# Antibody Fv variants against the OmpA-like domain of Shigella flexneri OmpA

The starting design was an antibody Fv that found no reliable modelled position on its target, the OmpA-like domain of outer membrane protein A from Shigella flexneri. All complexes here were computed, and all binding outcomes were predicted from them rather than measured.

Target sequence: VQTKHFTLKSDVLFNFNKATLKPEGQAALDQLYSQLSNLDPKDGSVVVLGYTDRIGSDAYNQGLSERRAQSVVDYLISKGIPADKISARGMGESNPVTGNTCDNVKQRAALIDCLAPDRRVEIEVKGIK

Starting design: VH: QVQLVQSGAEVKKPGASVKVSCKAFGYTSTSYNLHWVRQAPGQGLEWVGWISGKGRYKNYAQKFQGRVTMTRDTSISTAYMELSRLRSDDTAVYYCARINFFNNALDIWGQGTMVTVSS VL: DIQMTQSPSSVSASVGDRVTIACRASESILNVLNWYQQRPGKAPQLLIYAASKLQSGVPSRFSGSGSGTDFTLTINSLQPEDFATYYCQQTFHPPYTFGGGTKLEIK

Co-folded model of the target and the binder:
């Protein structure tokens, strides 16, 4: 079993507080789709994990992350990934990549910029050769 | 070994429907999308659509939307394509073909089913 | 819809020749381009996927190249069994369109 992880910035994929894919987000997913042949497996599965930064309520972030992950799944299904082999999961604000490195940032615009790496979609592709 | 076996030739009148079957052998059919492609006599290949491994998801070419229905019976590893309101220009060989999503290519094809529509 | 244009529509060649077949997409399909061989009266068979990757069991005299919009299939040292029609197909965006085909005839 081989596992490949892809990370895509939510700011590339979506507009602020939206779950509709932007054209450049679709282009990024098209590149990912074209790279599947480099794995060359016989079978496999895909999990799409949506993440937010910690700004906002837990419930709001969970919902947004779920809708964003689903939008990515829907797009990849439209490209031809079997719907039975792909799933979406919203992770809300969990597993921040930034850890505590933005804790001392006080100005809101600067904080939003600092937390950008947490606003992401992770795509895990598992292949069996 | 791995193969797709399709139902036999059909002769139909305009306005009728046809249902072509495609049975999978030697692999787990629910793990793969199945495509349908047709070829009119002396012509090239034309994509009709696909159905997901468990049959939940489907995608049809626009020209067939409203006339084609793709289904699966997973208990017997068989997929079906039904085309309704047949016209003489639906005369073609209809193929089912398996796609592997990692290579995005139709790697196993059925033998084809000739459907002739004549008055 | 993405149109796929093949050229030439037919080609005559001798055993041992090198033959090149072109396929052009109306918009970029990255490398998501397949080649199929269809012998008379038979179903198509996959030769090349991802523009350049050889399907298992296909002889090494077949090769593919290209990306974006312009692709080629090359047959080095043509054999009698290569007499067939060849189709390209994009599987980048539905509908998954085919080129018009190239009939390869032996002189």
């Amino acid at each position: 079993v081989q596992t490949k992880h892809f990370t895509l910035k939510s700011d590339v994929l979506f507009n602020f507080n939206k779950a509709t894919l932007k054209p450049e987000g679709q282009a990024a997913l098209d590149q990912l789709y074209s790279q599947l042949s480099n794995l060359d497996p016989k079978d496999g599965s895909v999990v799409v994990l949506g993440y937010t930064d910690r700004i906002g309520s837990d419930a709001y972030n969970q919902g947004l992350s779920e809708r964003r992950a689903q939008s990515v799944v829907d797009y990849l299904i439209s490209k031809g990934i079997p719907a039975d082999k792909i799933s979406a999961r919203g992770m809300g604000e969990s597993n921040p990549v930034t850890g505590n490195t933005c804790d001392n940032v006080k100005q809101r615009a600067a904080l939003i910029d600092c937390l950008a790496p947490d606003r992401r979609v992770e795509i895990e592709v598992k292949g069996i050769k | 070994q791995v193969q797709l076996v399709q139902s036999g030739a059909e002769v139909k009148k305009p306005g009728a429907s046809v249902k072509v079957s495609c049975k999978a052998f030697g692999y787990t059919s629910t793990s793969y999308n199945l495509h349908w492609v047709r070829q009119a006599p002396g012509q090239g290949l034309e994509w009709v659509g696909w159905i997901s491994g468990k049959g939940r998801y489907k995608n049809y070419a626009q020209k067939f939307q409203g006339r084609v229905t793709m289904t699966r019976d997973t208990s017997i590893s068989t997929a079906y394509m039904e085309l309704s309101r047949l016209r003489s220009d639906d005369t073609a060989v209809y193929y089912c073909a398996r796609i592997n999503f990692f290579n995005n290519a139709l790697d196993i094809w059925g033998q084809g089913t000739m459907v002739t529509v004549s008055s | 819809d993405i149109q796929m244009t093949q050229s030439p529509s037919s080609v005559s060649a001798s055993v041992g020749d090198r033959v090149t077949i072109a396929c052009r997409a109306s918009e970029s399909i990255l490398n998501v381009l397949n080649w199929y061989q269809q012998r008379p009266g038979k179903a198509p068979q996959l030769l090349i996927y991802a523009a350049s990757k050889l399907q298992s069991g296909v002889p090494s005299r077949f090769s593919g190249s290209g990306s974006g919009t312009d692709f080629t299939l090359t047959i080095n040292s043509l054999q009698p069994e290569d007499f067939a029609t060849y189709y390209c197909q994009q599987t980048f965006h539905p509908p998954y369109t085919f080129g018009g085909g190239t009939k390869l005839e032996i002189k």

Residues are numbered sequentially along each chain, not by an antibody scheme.

1. The first mutant was light-chain Leu30Gly + Phe92Leu, at positions with no assignable contacts in the starting design. The pair weakened predicted binding to the target and was dropped. The mutant also lacked a settled pose, so no contact could explain the loss.

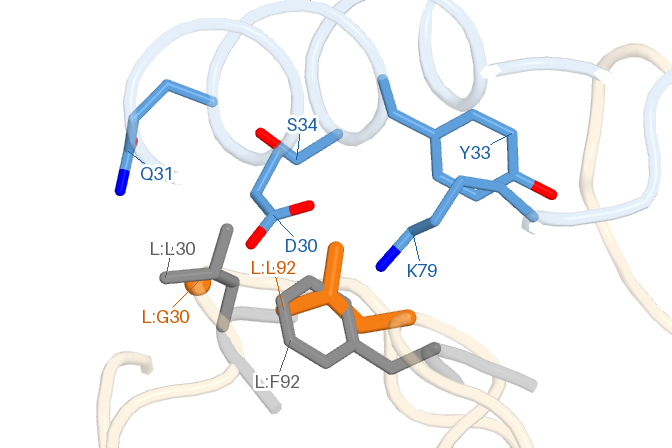
Light-chain Leu30Gly + Phe92Leu near target Asp30, Tyr33 and Ser34, with old side chains gray, new ones orange and target residues blue. Here and below, any dashes link polar atoms that lie close in one sampled model; some don't hold up in repeat predictions, and the text doesn't count them.

2. Heavy-chain Phe101Leu changed a CDR-H3 residue whose contacts were likewise undefined. With this swap, predicted binding improved greatly, and the mutant became the running best. The Fv now took a definite pose, with the leucine against target Asp43, Gly44 and Lys85. A compact, branched side chain probably fitted this spot better than an aromatic ring.

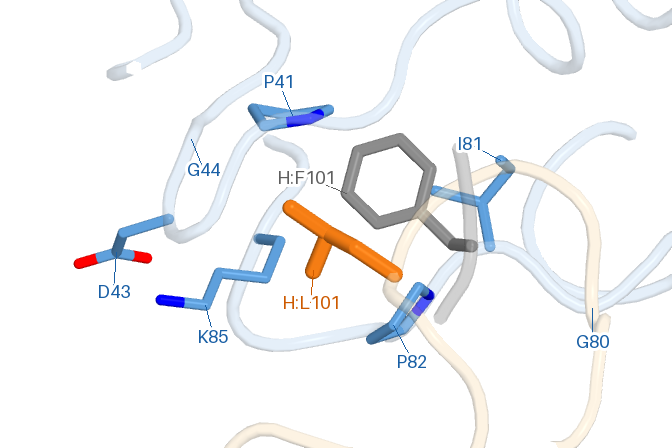
Heavy-chain Phe101Leu with target Asp43, Gly44, Pro82 and Lys85.

3. Light-chain Pro94Asn replaced a CDR-L3 proline that only grazed target Ser78. This variant was judged likely to bind far less avidly than the running best and was set aside. The defined pose disappeared. So faint a contact could hardly explain that, and asparagine may instead have disturbed the shape of the loop.

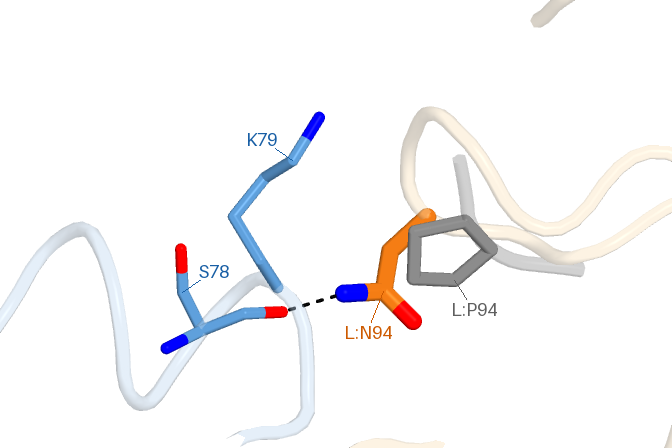
Light-chain Pro94Asn beside target Ser78 and Lys79.

4. Heavy-chain Asn103Ser + light-chain His93Asn altered two hydrogen-bonding residues: the asparagine bonded to the backbone of target Ser37, and the histidine to target Lys79. The prediction put this mutant on par with the running best, and it was not kept. The serine lay against Ser37 without the bond, while the new asparagine still bonded to Lys79. The backbone bond therefore seemed dispensable.

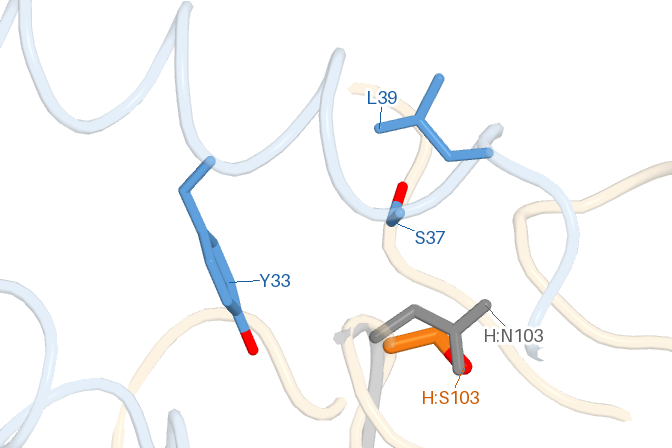
Heavy-chain Asn103Ser with target Tyr33, Ser37 and Leu39.

5. Heavy-chain Leu101Met exchanged the leucine resting on target Asp43, Gly44 and Lys85. Once it was introduced, the modelled interaction weakened sharply, so leucine stayed. As with phenylalanine, no dependable pose emerged. The position apparently needed leucine's shape as well as its hydrophobicity.

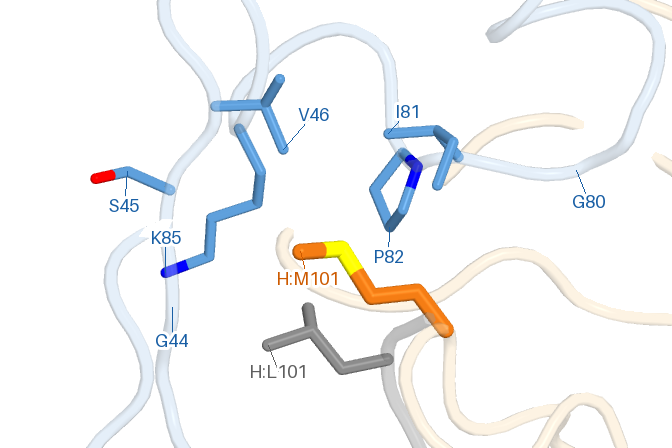
Heavy-chain Leu101Met near target Gly44, Pro82 and Lys85.

6. Heavy-chain Tyr32Leu + Asn100Arg replaced a CDR-H1 tyrosine hydrogen-bonded to the backbone of target Lys42 and a CDR-H3 asparagine that brushed target Asp40 and Pro41. The pair strengthened predicted binding and was carried forward. The leucine met target Pro82, the arginine formed a salt bridge with Asp40, and heavy-chain Leu101 gained contact with Pro41. Pairing with the acidic loop residue plausibly helped, although neither swap was tested alone.

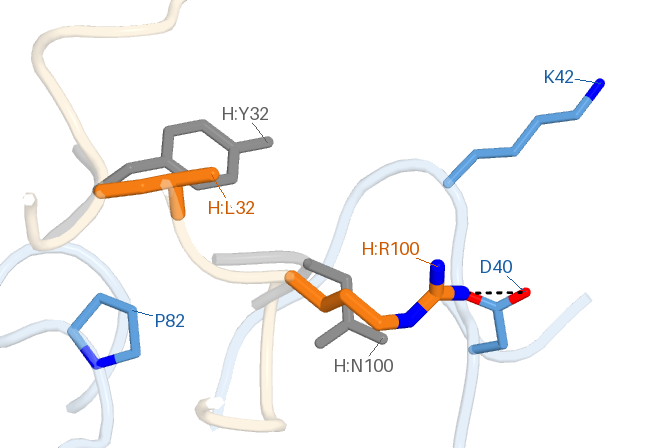
Heavy-chain Tyr32Leu + Asn100Arg with target Asp40, Lys42 and Pro82.

7. Heavy-chain Leu32Ser + Asn103Ser shortened the residues touching target Pro82 and Ser37, respectively. With both swaps, predicted binding improved slightly, giving a new running best. Position 32 now only skimmed Pro82, and position 103 touched Ser37 without its backbone bond. Heavy-chain Asn33 and Leu101 picked up Pro82, and light-chain Asn31 bonded to Ser37. The smaller side chains may have let their neighbours settle closer, though a few CDR-H3 contacts were lost.

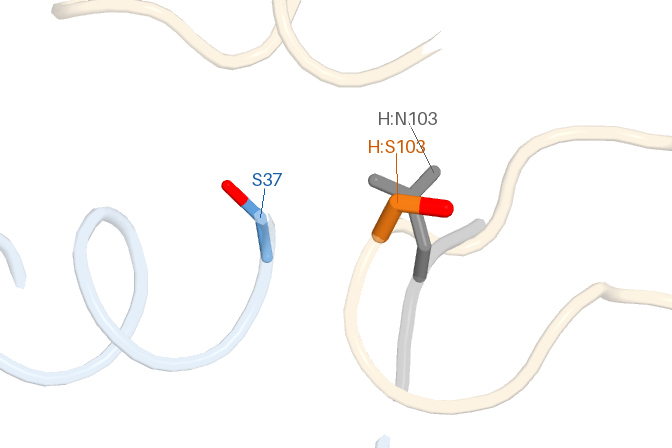
Heavy-chain Asn103Ser beside target Ser37.

8. Heavy-chain Asn33Met + Asn104Gln changed two hydrogen-bonding asparagines. The first bonded to the backbone of target Gly80, the second to target Tyr33 and the Lys79 backbone. This variant was expected to bind slightly less avidly than the running best and was dropped. The methionine still touched target Pro82 and the glutamine Gly80, but all three bonds vanished, as did the salt bridge from heavy-chain Lys54 to target Asp84. Packing probably made up for only part of that loss.

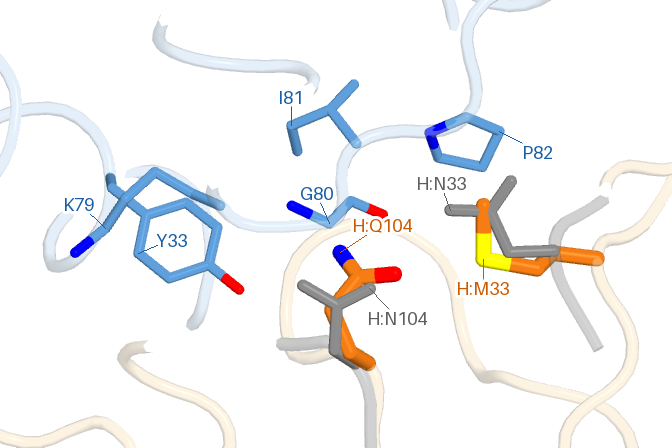
Heavy-chain Asn33Met + Asn104Gln with target Tyr33, Lys79, Gly80 and Pro82.

9. Light-chain Leu30His + Pro94Ser replaced a leucine lying on the target helix at Asp30, Gln31 and Ser34, along with the proline near target Ser78. The mutant was likely a match for the running best in predicted binding and was not adopted. The histidine bonded to Gln31 and still touched Ser34, perhaps offsetting the lost packing. The serine made no lasting contact, so proline did not appear essential there.

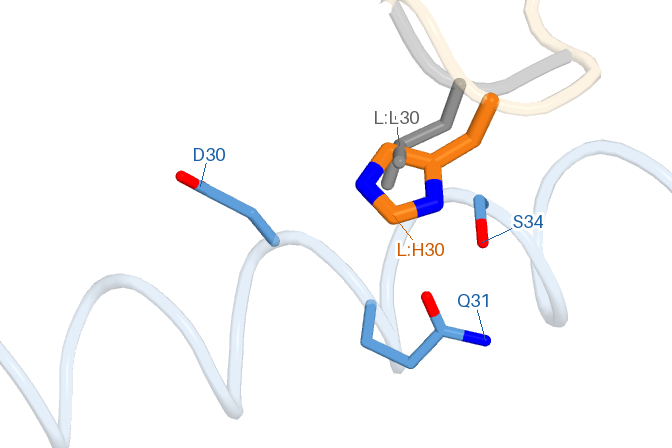
Light-chain Leu30His with target Asp30, Gln31 and Ser34.

10. Heavy-chain Ser103Asn + light-chain Val32Met enlarged two residues that shared target Ser37, with the valine also touching target Tyr33 and Ser34. Once both were introduced, the computed interaction weakened, and neither was kept. The asparagine regained its backbone bond and the methionine kept valine's partners, but heavy-chain Asn104 lost its bond to target Tyr33. Crowding along the helix was a possible cause.

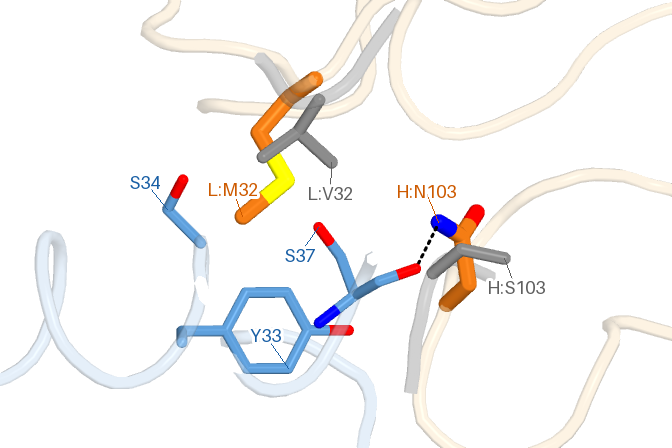
Heavy-chain Ser103Asn + light-chain Val32Met with target Tyr33, Ser34 and Ser37.

11. Heavy-chain Phe102Leu + light-chain Ala50Ser came next. The phenylalanine sat among target Leu36, Leu39, Pro41, Val46, Ile81 and Val125, and the alanine against target Ser37 and Asn38. The pair weakened predicted binding and was discarded. The leucine reached only Pro41, Val46 and Ile81, while the serine hydrogen-bonded to Ser37. An underfilled hydrophobic pocket seemed the likelier cause, but the swaps were not separated.

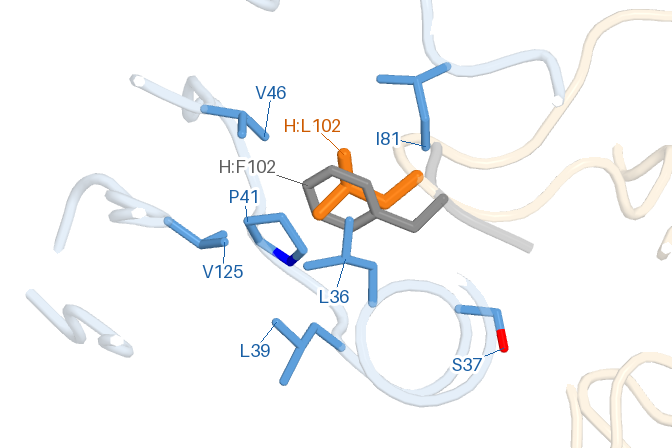
Heavy-chain Phe102Leu among target Leu36, Leu39, Pro41, Val46, Ile81 and Val125.

12. Heavy-chain Tyr57Trp enlarged a CDR-H2 ring that lay on target Ile77 and Ala83. With this swap, predicted binding held steady, and tyrosine was retained. The tryptophan kept Ile77 and traded Ala83 for target Asp74, suggesting that either ring could cover this patch.

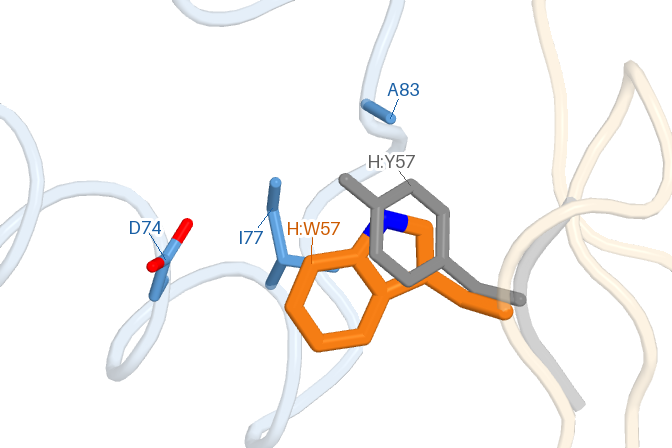
Heavy-chain Tyr57Trp with target Asp74, Ile77 and Ala83.

13. Light-chain Leu30Ile + Gln55Ala changed the leucine on target Asp30, Gln31 and Ser34 and a CDR-L2 glutamine with no persistent contact. This variant was predicted to bind about as well as the running best, which stayed in place. The isoleucine kept Gln31 and Ser34, and the alanine remained out of steady contact. Both positions appeared to tolerate these changes.

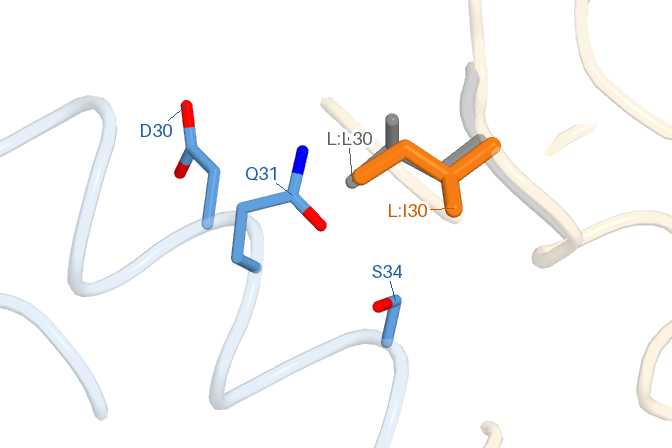
Light-chain Leu30Ile beside target Asp30, Gln31 and Ser34.

14. Light-chain Phe92Ala removed a CDR-L3 ring resting on target Asp30 and Tyr33, at a position whose backbone bonded to target Lys79. The prediction was for a poorer binder than the running best, so phenylalanine stayed. Alanine preserved the backbone bond but lost both side-chain contacts, which suggested that the ring's coverage of the helix mattered.

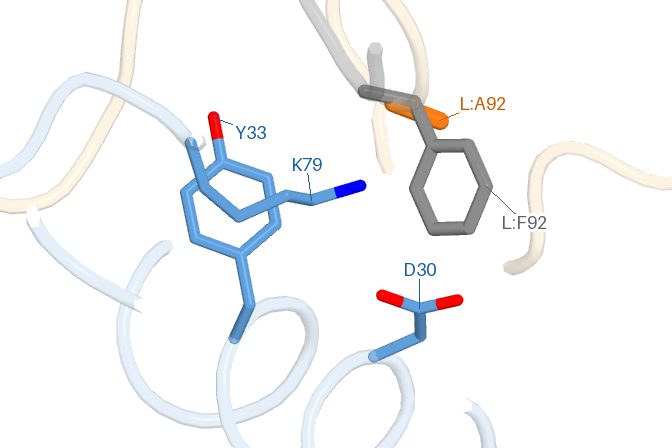
Light-chain Phe92Ala with target Asp30, Tyr33 and Lys79.

15. Heavy-chain Ser31Glu + Ile99Met replaced a serine at the fringe of target Pro82, Asp84 and Lys85 and an isoleucine against Pro82. Once the pair was introduced, the modelled interaction weakened slightly, and the mutant was dropped. The methionine kept Pro82. The glutamate formed a salt bridge with Lys85 but also approached target Asp43, where repulsion may have cancelled the benefit.

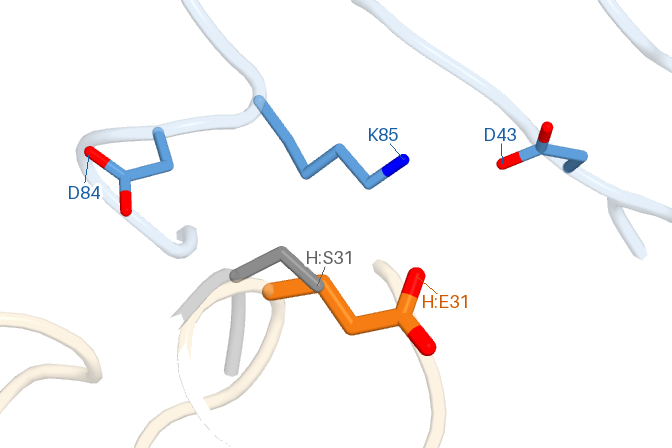
Heavy-chain Ser31Glu near target Asp43, Asp84 and Lys85.

16. Heavy-chain Ser32Tyr + light-chain His93Asn changed residues in glancing contact with target Pro82 and Lys79, respectively. The pair left predicted binding essentially unchanged and was not carried forward. The tyrosine still only brushed Pro82, and the asparagine bonded to Lys79. That gain may have been balanced by heavy-chain Leu101 losing target Gly44 and Pro82.

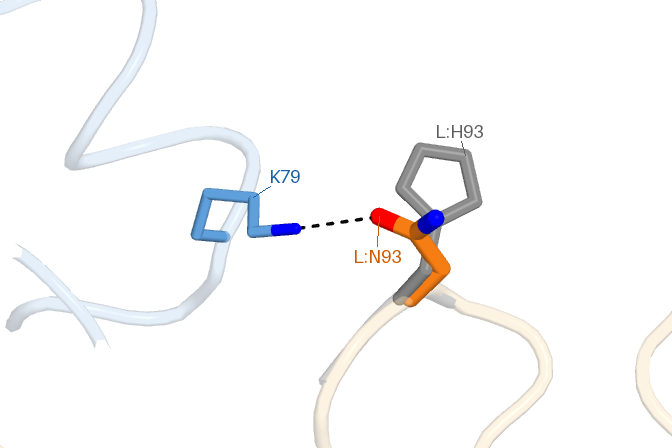
Light-chain His93Asn beside target Lys79.

17. Heavy-chain Asn33Tyr replaced the asparagine that bonded to the target Gly80 backbone and touched target Pro82. With this swap, computed binding stayed level, and asparagine was retained. The tyrosine kept Pro82 and bonded to the target Ala83 backbone, while heavy-chain Asn104 took up a bond to Gly80. These may have compensated for losses that included the heavy-chain Lys54 salt bridge.

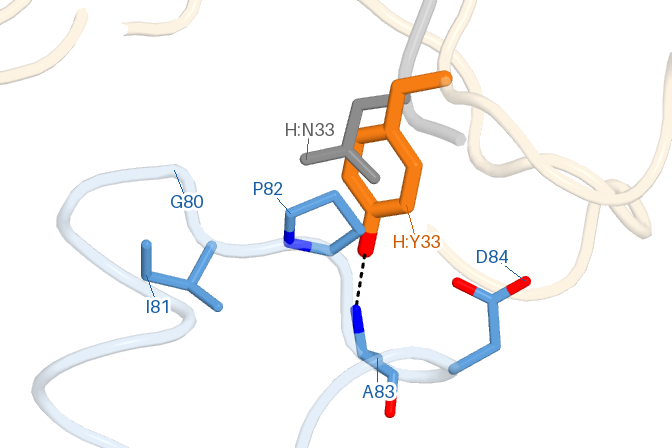
Heavy-chain Asn33Tyr with target Gly80, Pro82 and Ala83.

18. Heavy-chain Ser103Gln lengthened the residue against target Ser37. This variant was expected to bind less avidly than the running best and was set aside. The glutamine bonded to the backbones of target Ser37 and Leu39, but heavy-chain Leu101 lost target Pro41, heavy-chain Phe102 lost Leu39, and light-chain Val32 lost Ser37. The extra bonds probably came at the expense of neighbouring packing.

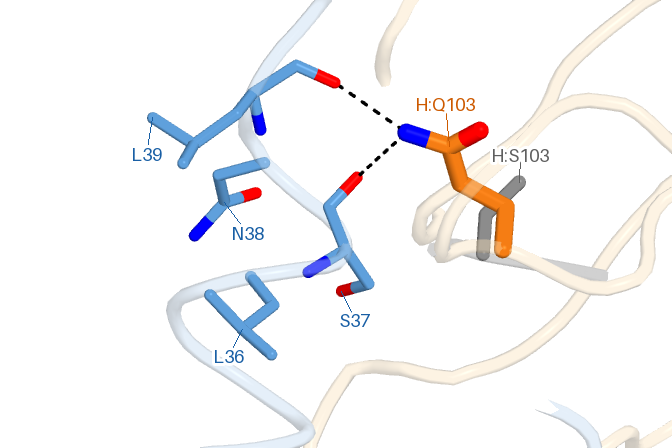
Heavy-chain Ser103Gln with target Leu36, Ser37, Asn38 and Leu39.

19. Heavy-chain Gly53Tyr added a ring at a CDR-H2 position that had no stable target contact. The model indicated a slightly poorer binder than the running best, and glycine stayed. The tyrosine lay against target Asp84, which lost its salt bridge to heavy-chain Lys54, apparently an unfavorable exchange.

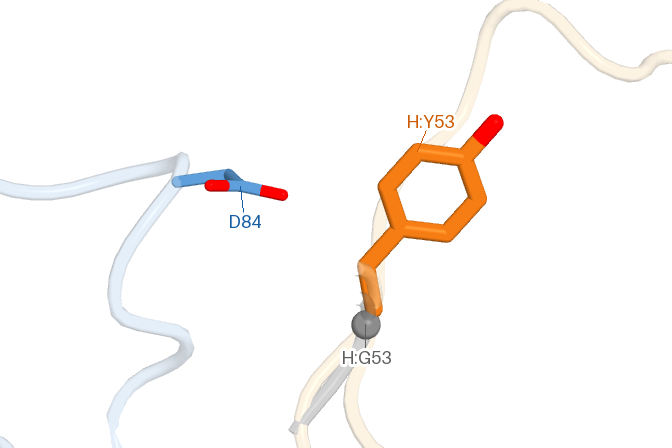
Heavy-chain Gly53Tyr beside target Asp84.

The best design overall was mutant 7, which differed from the start by heavy-chain Tyr32Ser + Asn100Arg + Phe101Leu + Asn103Ser. It ranked far above the start in predicted binding, and its interface was modelled with confidence.

Final design: VH: QVQLVQSGAEVKKPGASVKVSCKAFGYTSTSSNLHWVRQAPGQGLEWVGWISGKGRYKNYAQKFQGRVTMTRDTSISTAYMELSRLRSDDTAVYYCARIRLFSNALDIWGQGTMVTVSS VL: DIQMTQSPSSVSASVGDRVTIACRASESILNVLNWYQQRPGKAPQLLIYAASKLQSGVPSRFSGSGSGTDFTLTINSLQPEDFATYYCQQTFHPPYTFGGGTKLEIK

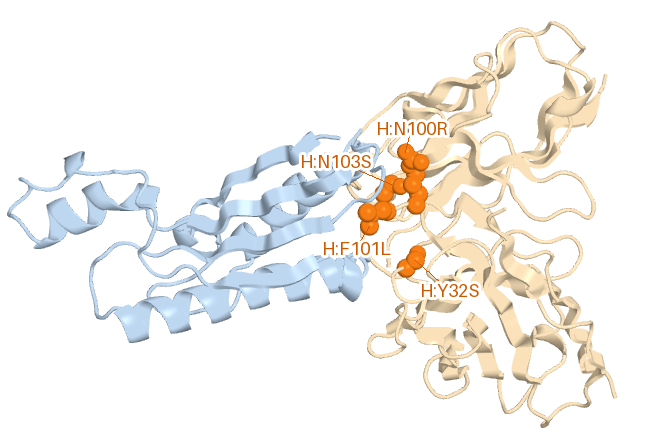
The whole final complex, with the target pale blue, the binder pale orange and the side chains that differ from the start as orange spheres.

The predictions favored an interface centred on heavy-chain CDR-H3. There, Phe102 filled the hydrophobic pocket around target Leu36, Val46 and Ile81, and Leu101 lay against target Pro41, Gly44, Pro82 and Lys85. On either side, heavy-chain Arg100 paired with target Asp40, a small Ser103 sat on target Ser37, and Asn104 bonded to target Tyr33 and Lys79. The light chain covered the target helix from Asp30 to Asn38 with an aromatic Phe92, a compact Val32 and a hydrogen-bonding Asn31. Heavy-chain positions 32, 33 and 57 and light-chain positions 30 and 93 left some room for variation.

The predictions weighed most heavily against phenylalanine or methionine at heavy-chain 101 and asparagine at light-chain 94. They also disfavored mutants that removed the rings at heavy-chain 102 or light-chain 92, or that put longer side chains beside target Ser37, even when these added hydrogen bonds. Smaller penalties accompanied an acidic side chain near target Asp43 and a bulky one beside target Asp84.